The surface our binder covers is part helix and part beta sheet, with hydrophobic side chains lying among polar and charged ones. It belongs to a SnoaL-like domain-containing protein from Peronosporaceae, and our sequence may be just one domain of it.

Here is the target: MSEPNPSNLRDQEWFLRSAMSPDIVIGEQSGVDALIEQWRRYSTYFGNLNFQLKGMEEQPFGALVATASFSFTITETSLRHVFPHLLATSGAEHTGFGTEHTMLWTRLLGRRLDCRCSLRFQWDDSAGRVTQLDWKMDLLTTLLRVLGNLEDVNHLLEKALITPTNLIKDLPTKAE

And here is the starting design, a 64-residue minibinder: MNRRLRRLLRRRKARRLRPEDRRERIILALFNLVELFGDGVDVDPFVEKYEEDFEEFIRKYFDV

This is the structural model for those sequences.
Amino acid sequence: MSEPNPSNLRDQEWFLRSAMSPDIVIGEQSGVDALIEQWRRYSTYFGNLNFQLKGMEEQPFGALVATASFSFTITETSLRHVFPHLLATSGAEHTGFGTEHTMLWTRLLGRRLDCRCSLRFQWDDSAGRVTQLDWKMDLLTTLLRVLGNLEDVNHLLEKALITPTNLIKDLPTKAE
Amino acid sequence: MNRRLRRLLRRRKARRLRPEDRRERIILALFNLVELFGDGVDVDPFVEKYEEDFEEFIRKYFDV
């Protein structure tokens, strides 16, 4: 019959819909579907995700913050969906000057990133639900450690399809 | 690798949660979110403490 398997994603989604406001705010987006889609994007676009919970603390007005280490591997899919600007031949080969040794994607592919992150759950006592989830990830510090200089980090991040609130954007259509 | 987390979620799903169990609902929401990442989760130290004594877990990790 029905398989309410504990590892079934529908079980996780059911609980999230019961615990979170249907219009839950997640950075520039809202809704439980948007939240689930963002988790799906991270797990699909990056390799070997590891989430290691480090601690929890309460904040004023019933908020709760979980701090964690979030690590993942840059894959070809990461480059295509989050850093597509690095895959174009624009820049390095286009210059025709010894910039081939500075192609950023070749230094990034296969690298393991380990970021400190936090998840802040805002609570509404009257509704008995979470109304906002703030995901912060210290990507800048991690990338500086891996790439060794701010210029490369800026080049990587300036056109990355990830918002300051760590939401992965849709791929732009060709016109833009 | 998440067998303990999945077992915890099954046990808590079968248990009635009171509406005033704010901390537990948020913690379970977090655990359910983390399960969406699949097998790449390491929450065992907190799961273990949570399973032993939830009120002791709360006192220890949220009293400050």

Every structure and every effect on binding here is a computational prediction, not a measurement.

At the start, the binder's second helix makes most of the contacts, with its first and third helices joining in. Each variant is built on the running best and compared with it. Mutations are always in the binder, and I'll flag the target's residues as we go.

## Variant 1

After L8A, L28N and N32D, the binder is predicted to hold on far more loosely than the starting design, and it cannot be placed with confidence. L8, in helix 1, had no steady contact. In helix 2, L28 lay against target F15, and N32 against target Q12, F15 and L16. A polar group and a charge may suit that greasy patch poorly.

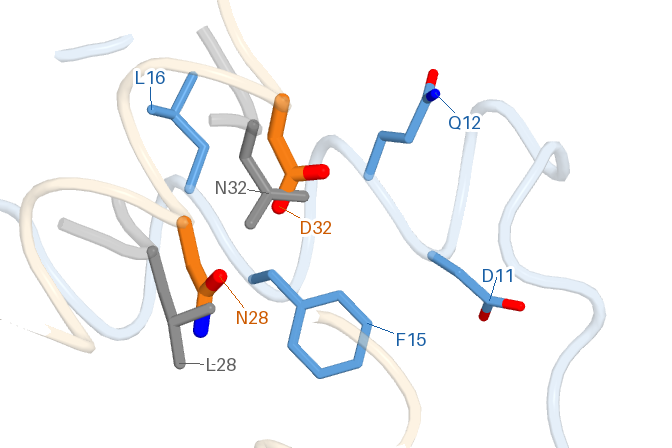
N32D and L28N near target Q12, F15 and L16, with old side chains gray, new ones orange and target residues blue. Throughout, dashed lines are the polar contacts of just the one model drawn; the discussion ignores those that don't recur across predictions.

## Variant 2

Introduced together, R10L, L33V, F57I and Y61F are a large predicted setback, leaving no reliable pose. R10 had no steady partner, and F57 and Y61 only grazed the target from helix 3. L33, though, reached from helix 2 to target L16, L35, W39 and F121, so I suspect the shorter valine falls short.

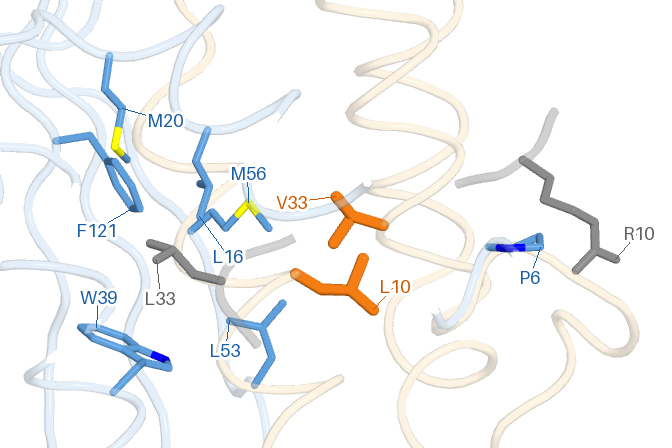
L33V and R10L, overlaid on the earlier pose, with target L16, W39 and F121.

## Variant 3

For R18M, R25V and V34L, the prediction is an improvement, and we carry them forward. In helix 2, V25 gives up arginine's hydrogen bond to the backbone of target S18, but packs against target A19 as well as W123. That compact hydrophobic fit may help. Position 34 stays on target F51, and loop position 18 still has no steady partner.

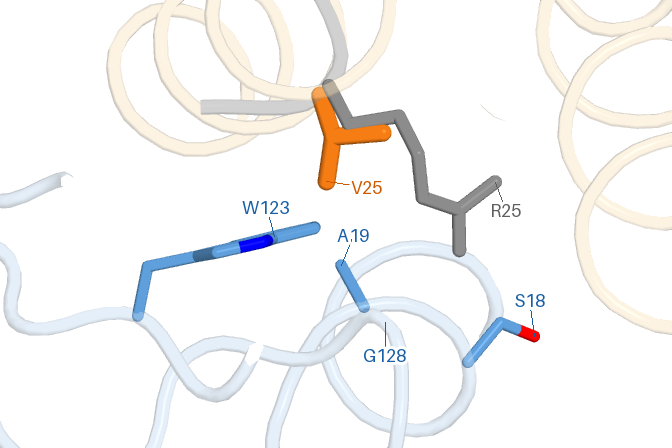
R25V among target S18, A19 and W123.

## Variant 4

Looking at L5F, N32L and E35F, the computed verdict is strongly unfavorable, and the pose is uncertain. L5 had rested on target W14 and F15. N32 and E35 both met target Q12, the glutamate through a hydrogen bond. Hydrophobic replacements may leave that glutamine's amide without a partner.

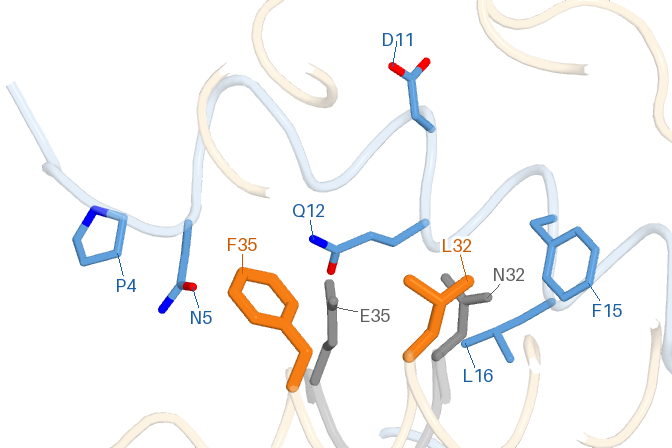
N32L and E35F near target Q12, F15 and L16.

## Variant 5

With R22T and A29W, we expect a much looser grip, and no trustworthy pose emerges. Both sit in helix 2. R22 had a salt bridge to target E58, which threonine cannot supply. A29 lay just within reach of target F15, L16, M20 and F121, where tryptophan may simply not fit.

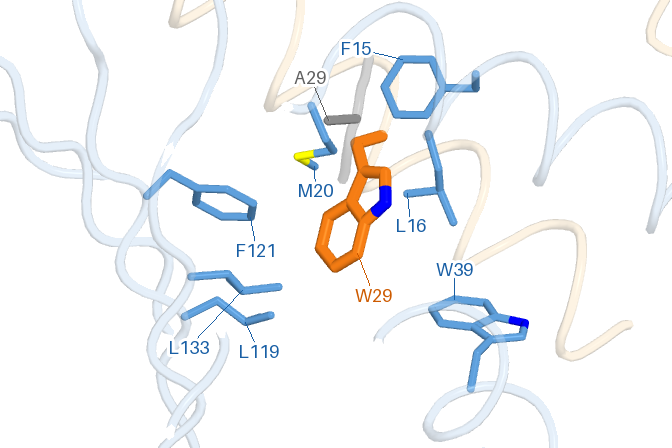
A29W with target F15, L16, M20 and F121.

## Variant 6

In this binder, L5A and L17H are a neutral change for predicted binding, so we leave them behind. Alanine loses target W14 and F15, while loop position 17 goes from brushing target W123 to brushing W14 and F15. Binder M18 settles onto target F15, S18 and A19, perhaps making up the loss.

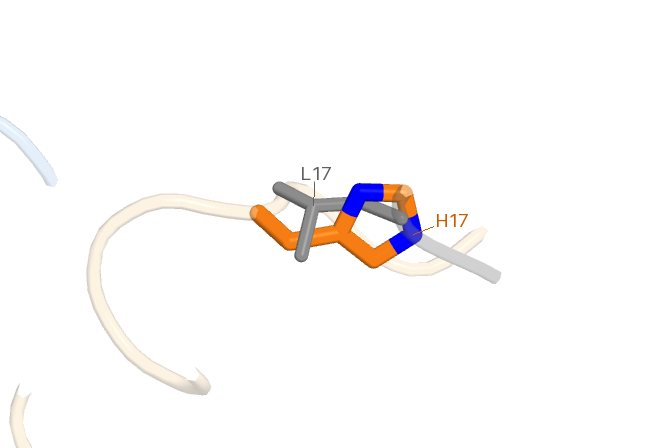
L17H, with the old binder overlaid on the new pose and no target residue close enough to draw.

## Variant 7

For L5I, V25R and L28F, the prediction is a setback. I5 lets go of target W14 and F15, while F28 stays on F15. The restored R25 keeps target W123 and hydrogen-bonds to the target backbone at G128, but loses A19. That fits a preference for valine here, without isolating it.

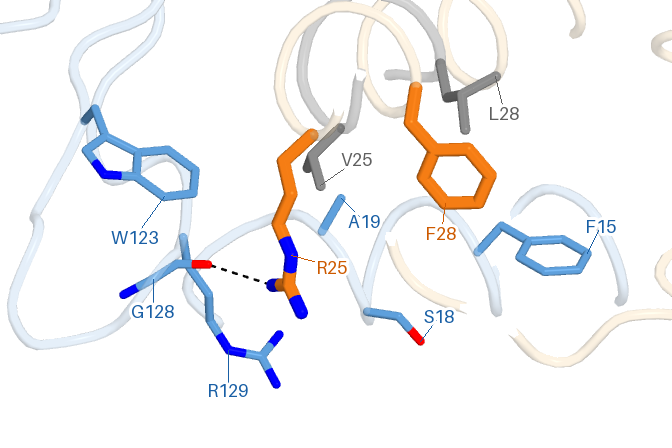
V25R and L28F with target F15, A19, W123 and G128.

## Variant 8

Turning to L28W, L34S and Y61L, the computed verdict is unfavorable. W28 still meets target F15, but the small, polar S34 hardly reaches target F51. L61 loses tyrosine's packing on target L53 and G55, and the backbone hydrogen bond to target M56. The binder shifts, plausibly because it has less hold on the sheet.

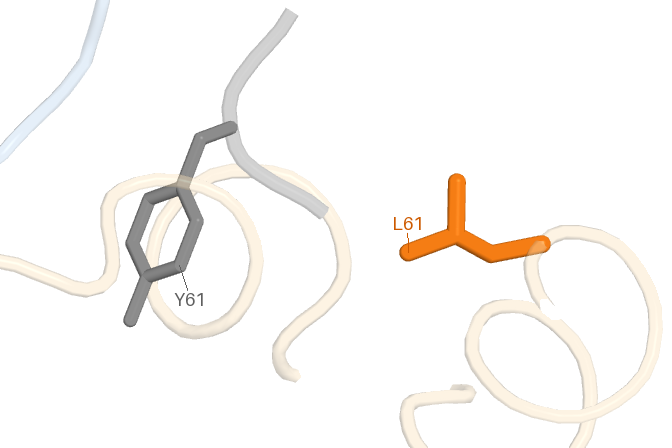
Y61L, with the old binder overlaid on the new pose and no target residue near enough to show.

## Variant 9

After R6M, L9S, I26M and L33W, the modelled hold is far looser. In helix 1, position 6 remains free and S9 loses target S18. M26 adds target V130, and W33 trades target F121 for L119, L133 and W135. But the pose moves, and binder L30 and L36 come off target L53 and W39. Reaching further may come at the expense of the neighbors' fit.

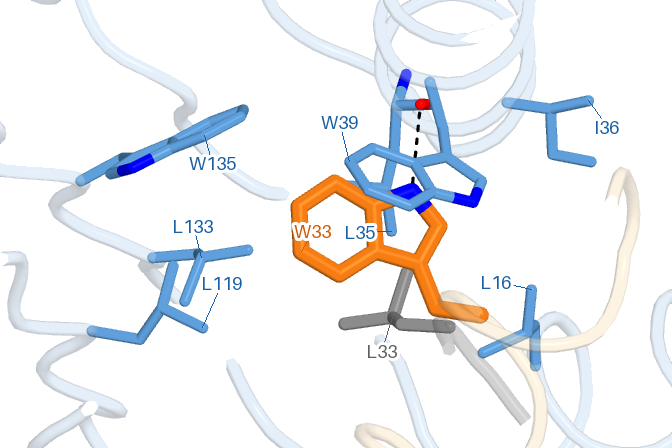
L33W among target L16, W39, L119, L133 and W135.

## Variant 10

Introduced together, L17V, L28F, L36I and V43I improve predicted binding and join the running best. At the end of helix 2, binder I36 adds target R40 to target I36 and W39. In the following loop, I43 reaches target L53, which valine did not steadily do. V17 only skims target W14, and F28 stays on target F15.

The pose shifts, bringing binder M18 onto the target and taking L33 off target F121. The added packing may explain the gain. Notice that L28F has now appeared in both a setback and an improvement, so its own effect is unclear.

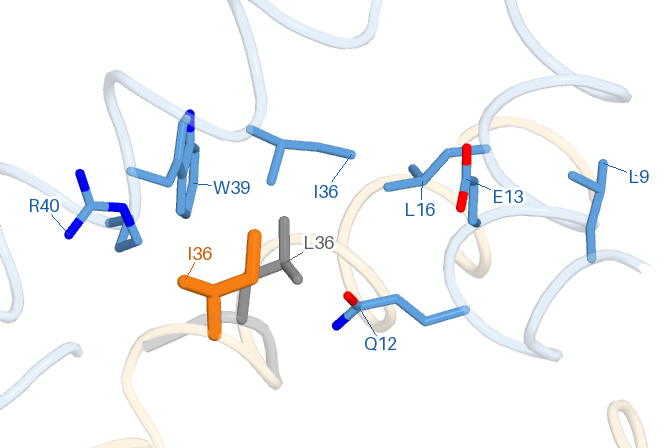
L36I beside target I36, W39 and R40.

## Variant 11

For R12L and K13R, both in helix 1, the prediction is an improvement, and we keep them. L12 merely brushes target W14. Lysine at 13 touched only target D11, whereas arginine also covers Q12 and F15, perhaps because its flat guanidinium group offers more surface. Binder E35 also gains a hydrogen bond to target Q12.

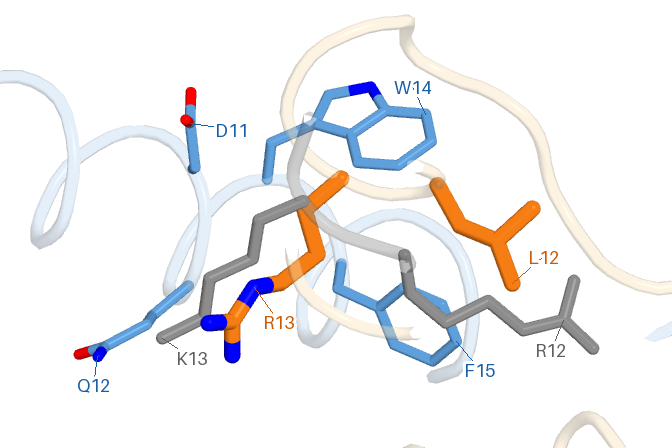
K13R and R12L with target D11, Q12, W14 and F15.

## Variant 12

Looking at R23F and Y50K, the computed verdict is strongly unfavorable. F23 finds target M56 and L64 but forfeits the salt bridge to target E58. In helix 3, K50 loses tyrosine's packing on target G55 and M56 and its hydrogen bond to the M56 backbone. Either loss could matter.

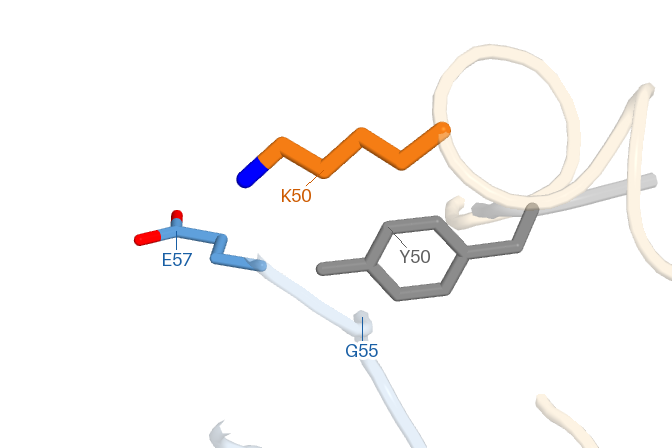
Y50K near target G55 and E57, with the old binder overlaid on the new pose.

## Variant 13

After I26E and L30F, the binder is expected to hold on much more loosely. Both are in helix 2, facing the sheet. E26 keeps target F121 but loses L64 and W123, and a charge is probably costly among those hydrophobic groups. F30 leaves target L53 and picks up M56, A66 and L119, while binder R22 loses its salt bridge.

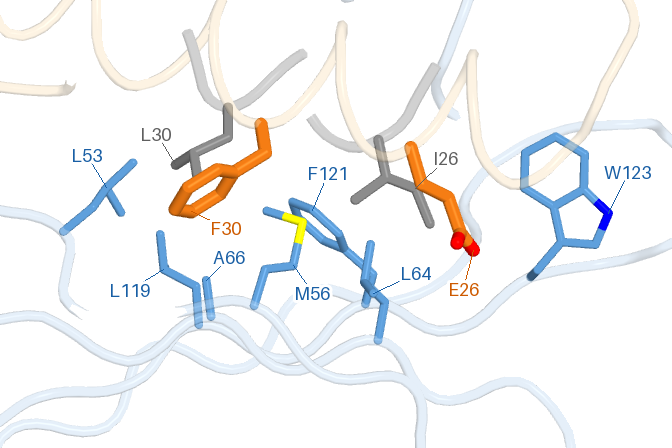
L30F and I26E with target L53, L64, F121 and W123.

## Variant 14

Brought in together, L9Y, V25F, G40A and F46R are a major predicted setback. F25 keeps valine's partners, and loop residue A40 keeps its backbone bond to target F51. But Y9 loses target F15, and in helix 3, R46 abandons the whole target stretch from L53 to M56. Losing that aromatic cover is my main suspect.

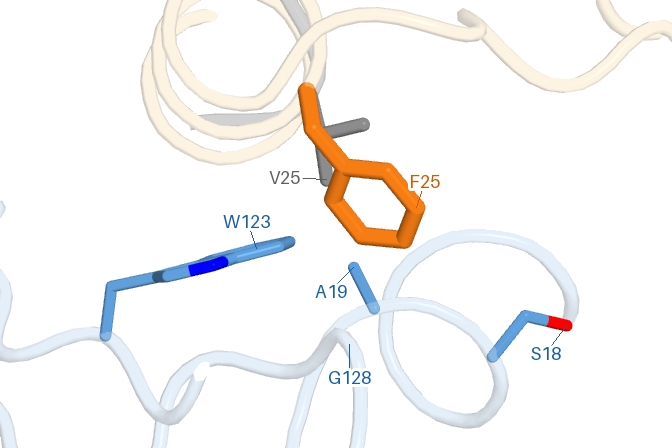
V25F with target A19 and W123.

## Variant 15

For R22H and K49D, the prediction is a setback. H22 preserves the packing on target W123 and the hydrogen bond to the target backbone at G62. What goes is the salt bridge to target E58, presumably because histidine is shorter and mostly uncharged. In helix 3, position 49 loses only a glancing contact.

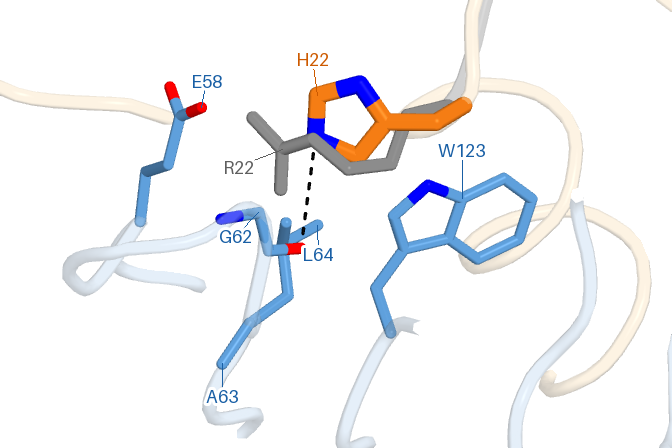
R22H with target E58, G62 and W123.

## Variant 16

Turning to F31L and P45E, the computed verdict is favorable, and this becomes the running best. In helix 2, L31 gives up just a faint touch on target L53. At the start of helix 3, E45 exchanges proline's packing on target Q52 for a salt bridge to target K54. That charge pair is a plausible source of the gain, even though binder D42 loses a hydrogen bond to target Q52.

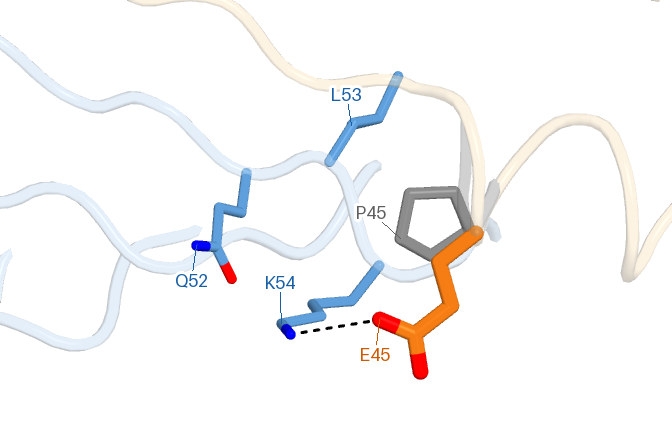
P45E with target Q52 and K54.

## Variant 17

After L12M and R22K, the binder is predicted to hold on about as tightly as the running best, which stays unchanged. M12 grazes target W14 just as leucine did. K22 retains both the salt bridge to target E58 and the bond to the G62 backbone, suggesting that either long, positive side chain can serve.

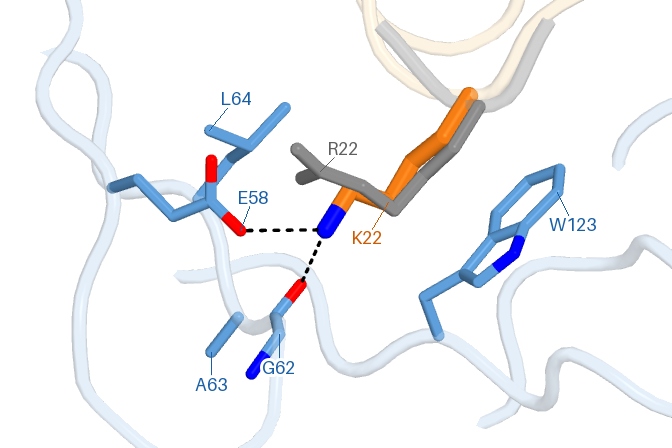
R22K with target E58, G62, L64 and W123.

## Variant 18

Introduced together, R13K, R22I, L33H and E35V are a large setback for predicted binding, with no dependable pose. Isoleucine cannot pair with target E58, and valine cannot offer glutamate's hydrogen bond to target Q12. Histidine brings polarity to a position that faced target L16, L35 and W39, and K13 undoes an earlier mutation. We can't apportion the blame.

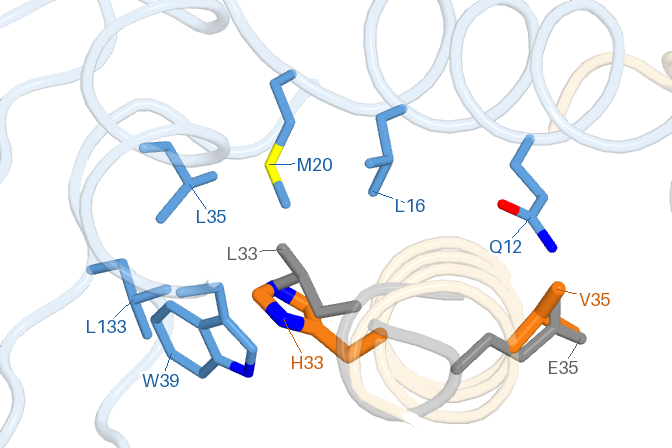
L33H and E35V, overlaid on the earlier pose, with target Q12, L16, L35 and W39.

## Variant 19

For R23K and D42V, the prediction is a setback. In the loop, V42 keeps the backbone hydrogen bonds to target F51 and L53, and still packs on Q52. K23 rests on target L64 and no longer bridges to E58. So lysine, which kept the bridge from position 22, seems unable to do so from 23.

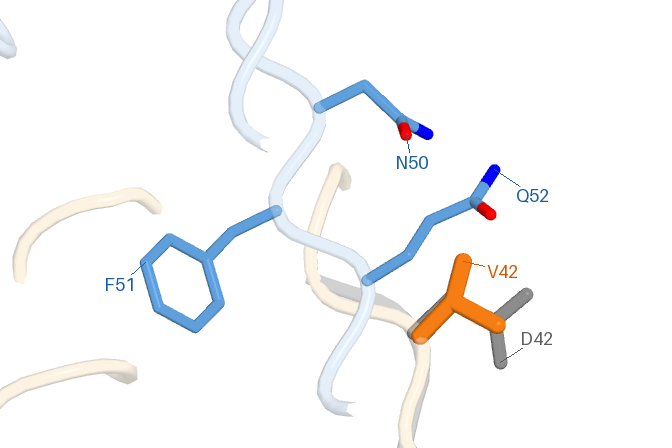
D42V along target N50, F51 and Q52.

## What this target wants

The best design overall is variant 16, with a confidently modelled interface and predicted binding far better than at the start. It carries R12L, K13R, L17V, R18M, R25V, L28F, F31L, V34L, L36I, V43I and P45E.

Here is its sequence: MNRRLRRLLRRLRARRVMPEDRREVIIFALLNLLEIFGDGVDIDEFVEKYEEDFEEFIRKYFDV

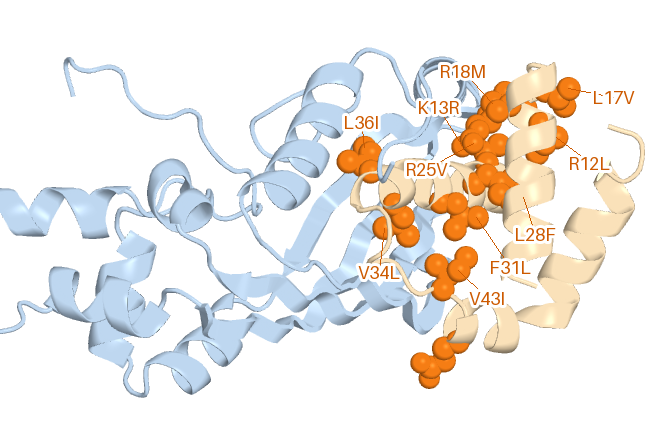
The final complex, with the target pale blue, the binder pale orange and side chains changed from the start as orange spheres.

Because the mutations came in groups, these preferences are inferences. The predictions favor a hydrophobic face on the binder's second helix: compact V25 against target A19 and W123, medium aliphatic chains at 26, 30, 33, 34 and 36, and F37 beside target W39 and F51. Binder R13, M18 and F28 gather around target F15. Along the sheet, binder G40 and D42 provide backbone hydrogen bonds, I43 packs on target L53, and aromatic F46 and Y50 cover target G55 and M56.

Around that core, the predictions favor matched polar partners: arginine or lysine at 22 and arginine at 23 for target E58, glutamate at 35 for target Q12, and glutamate at 45 for target K54. They argue against breaking the bridges to target E58, putting charge at 26, adding bulky rings at 29, 30 or 33, shrinking L33, or replacing the aromatics at 46 and 50 with charged side chains.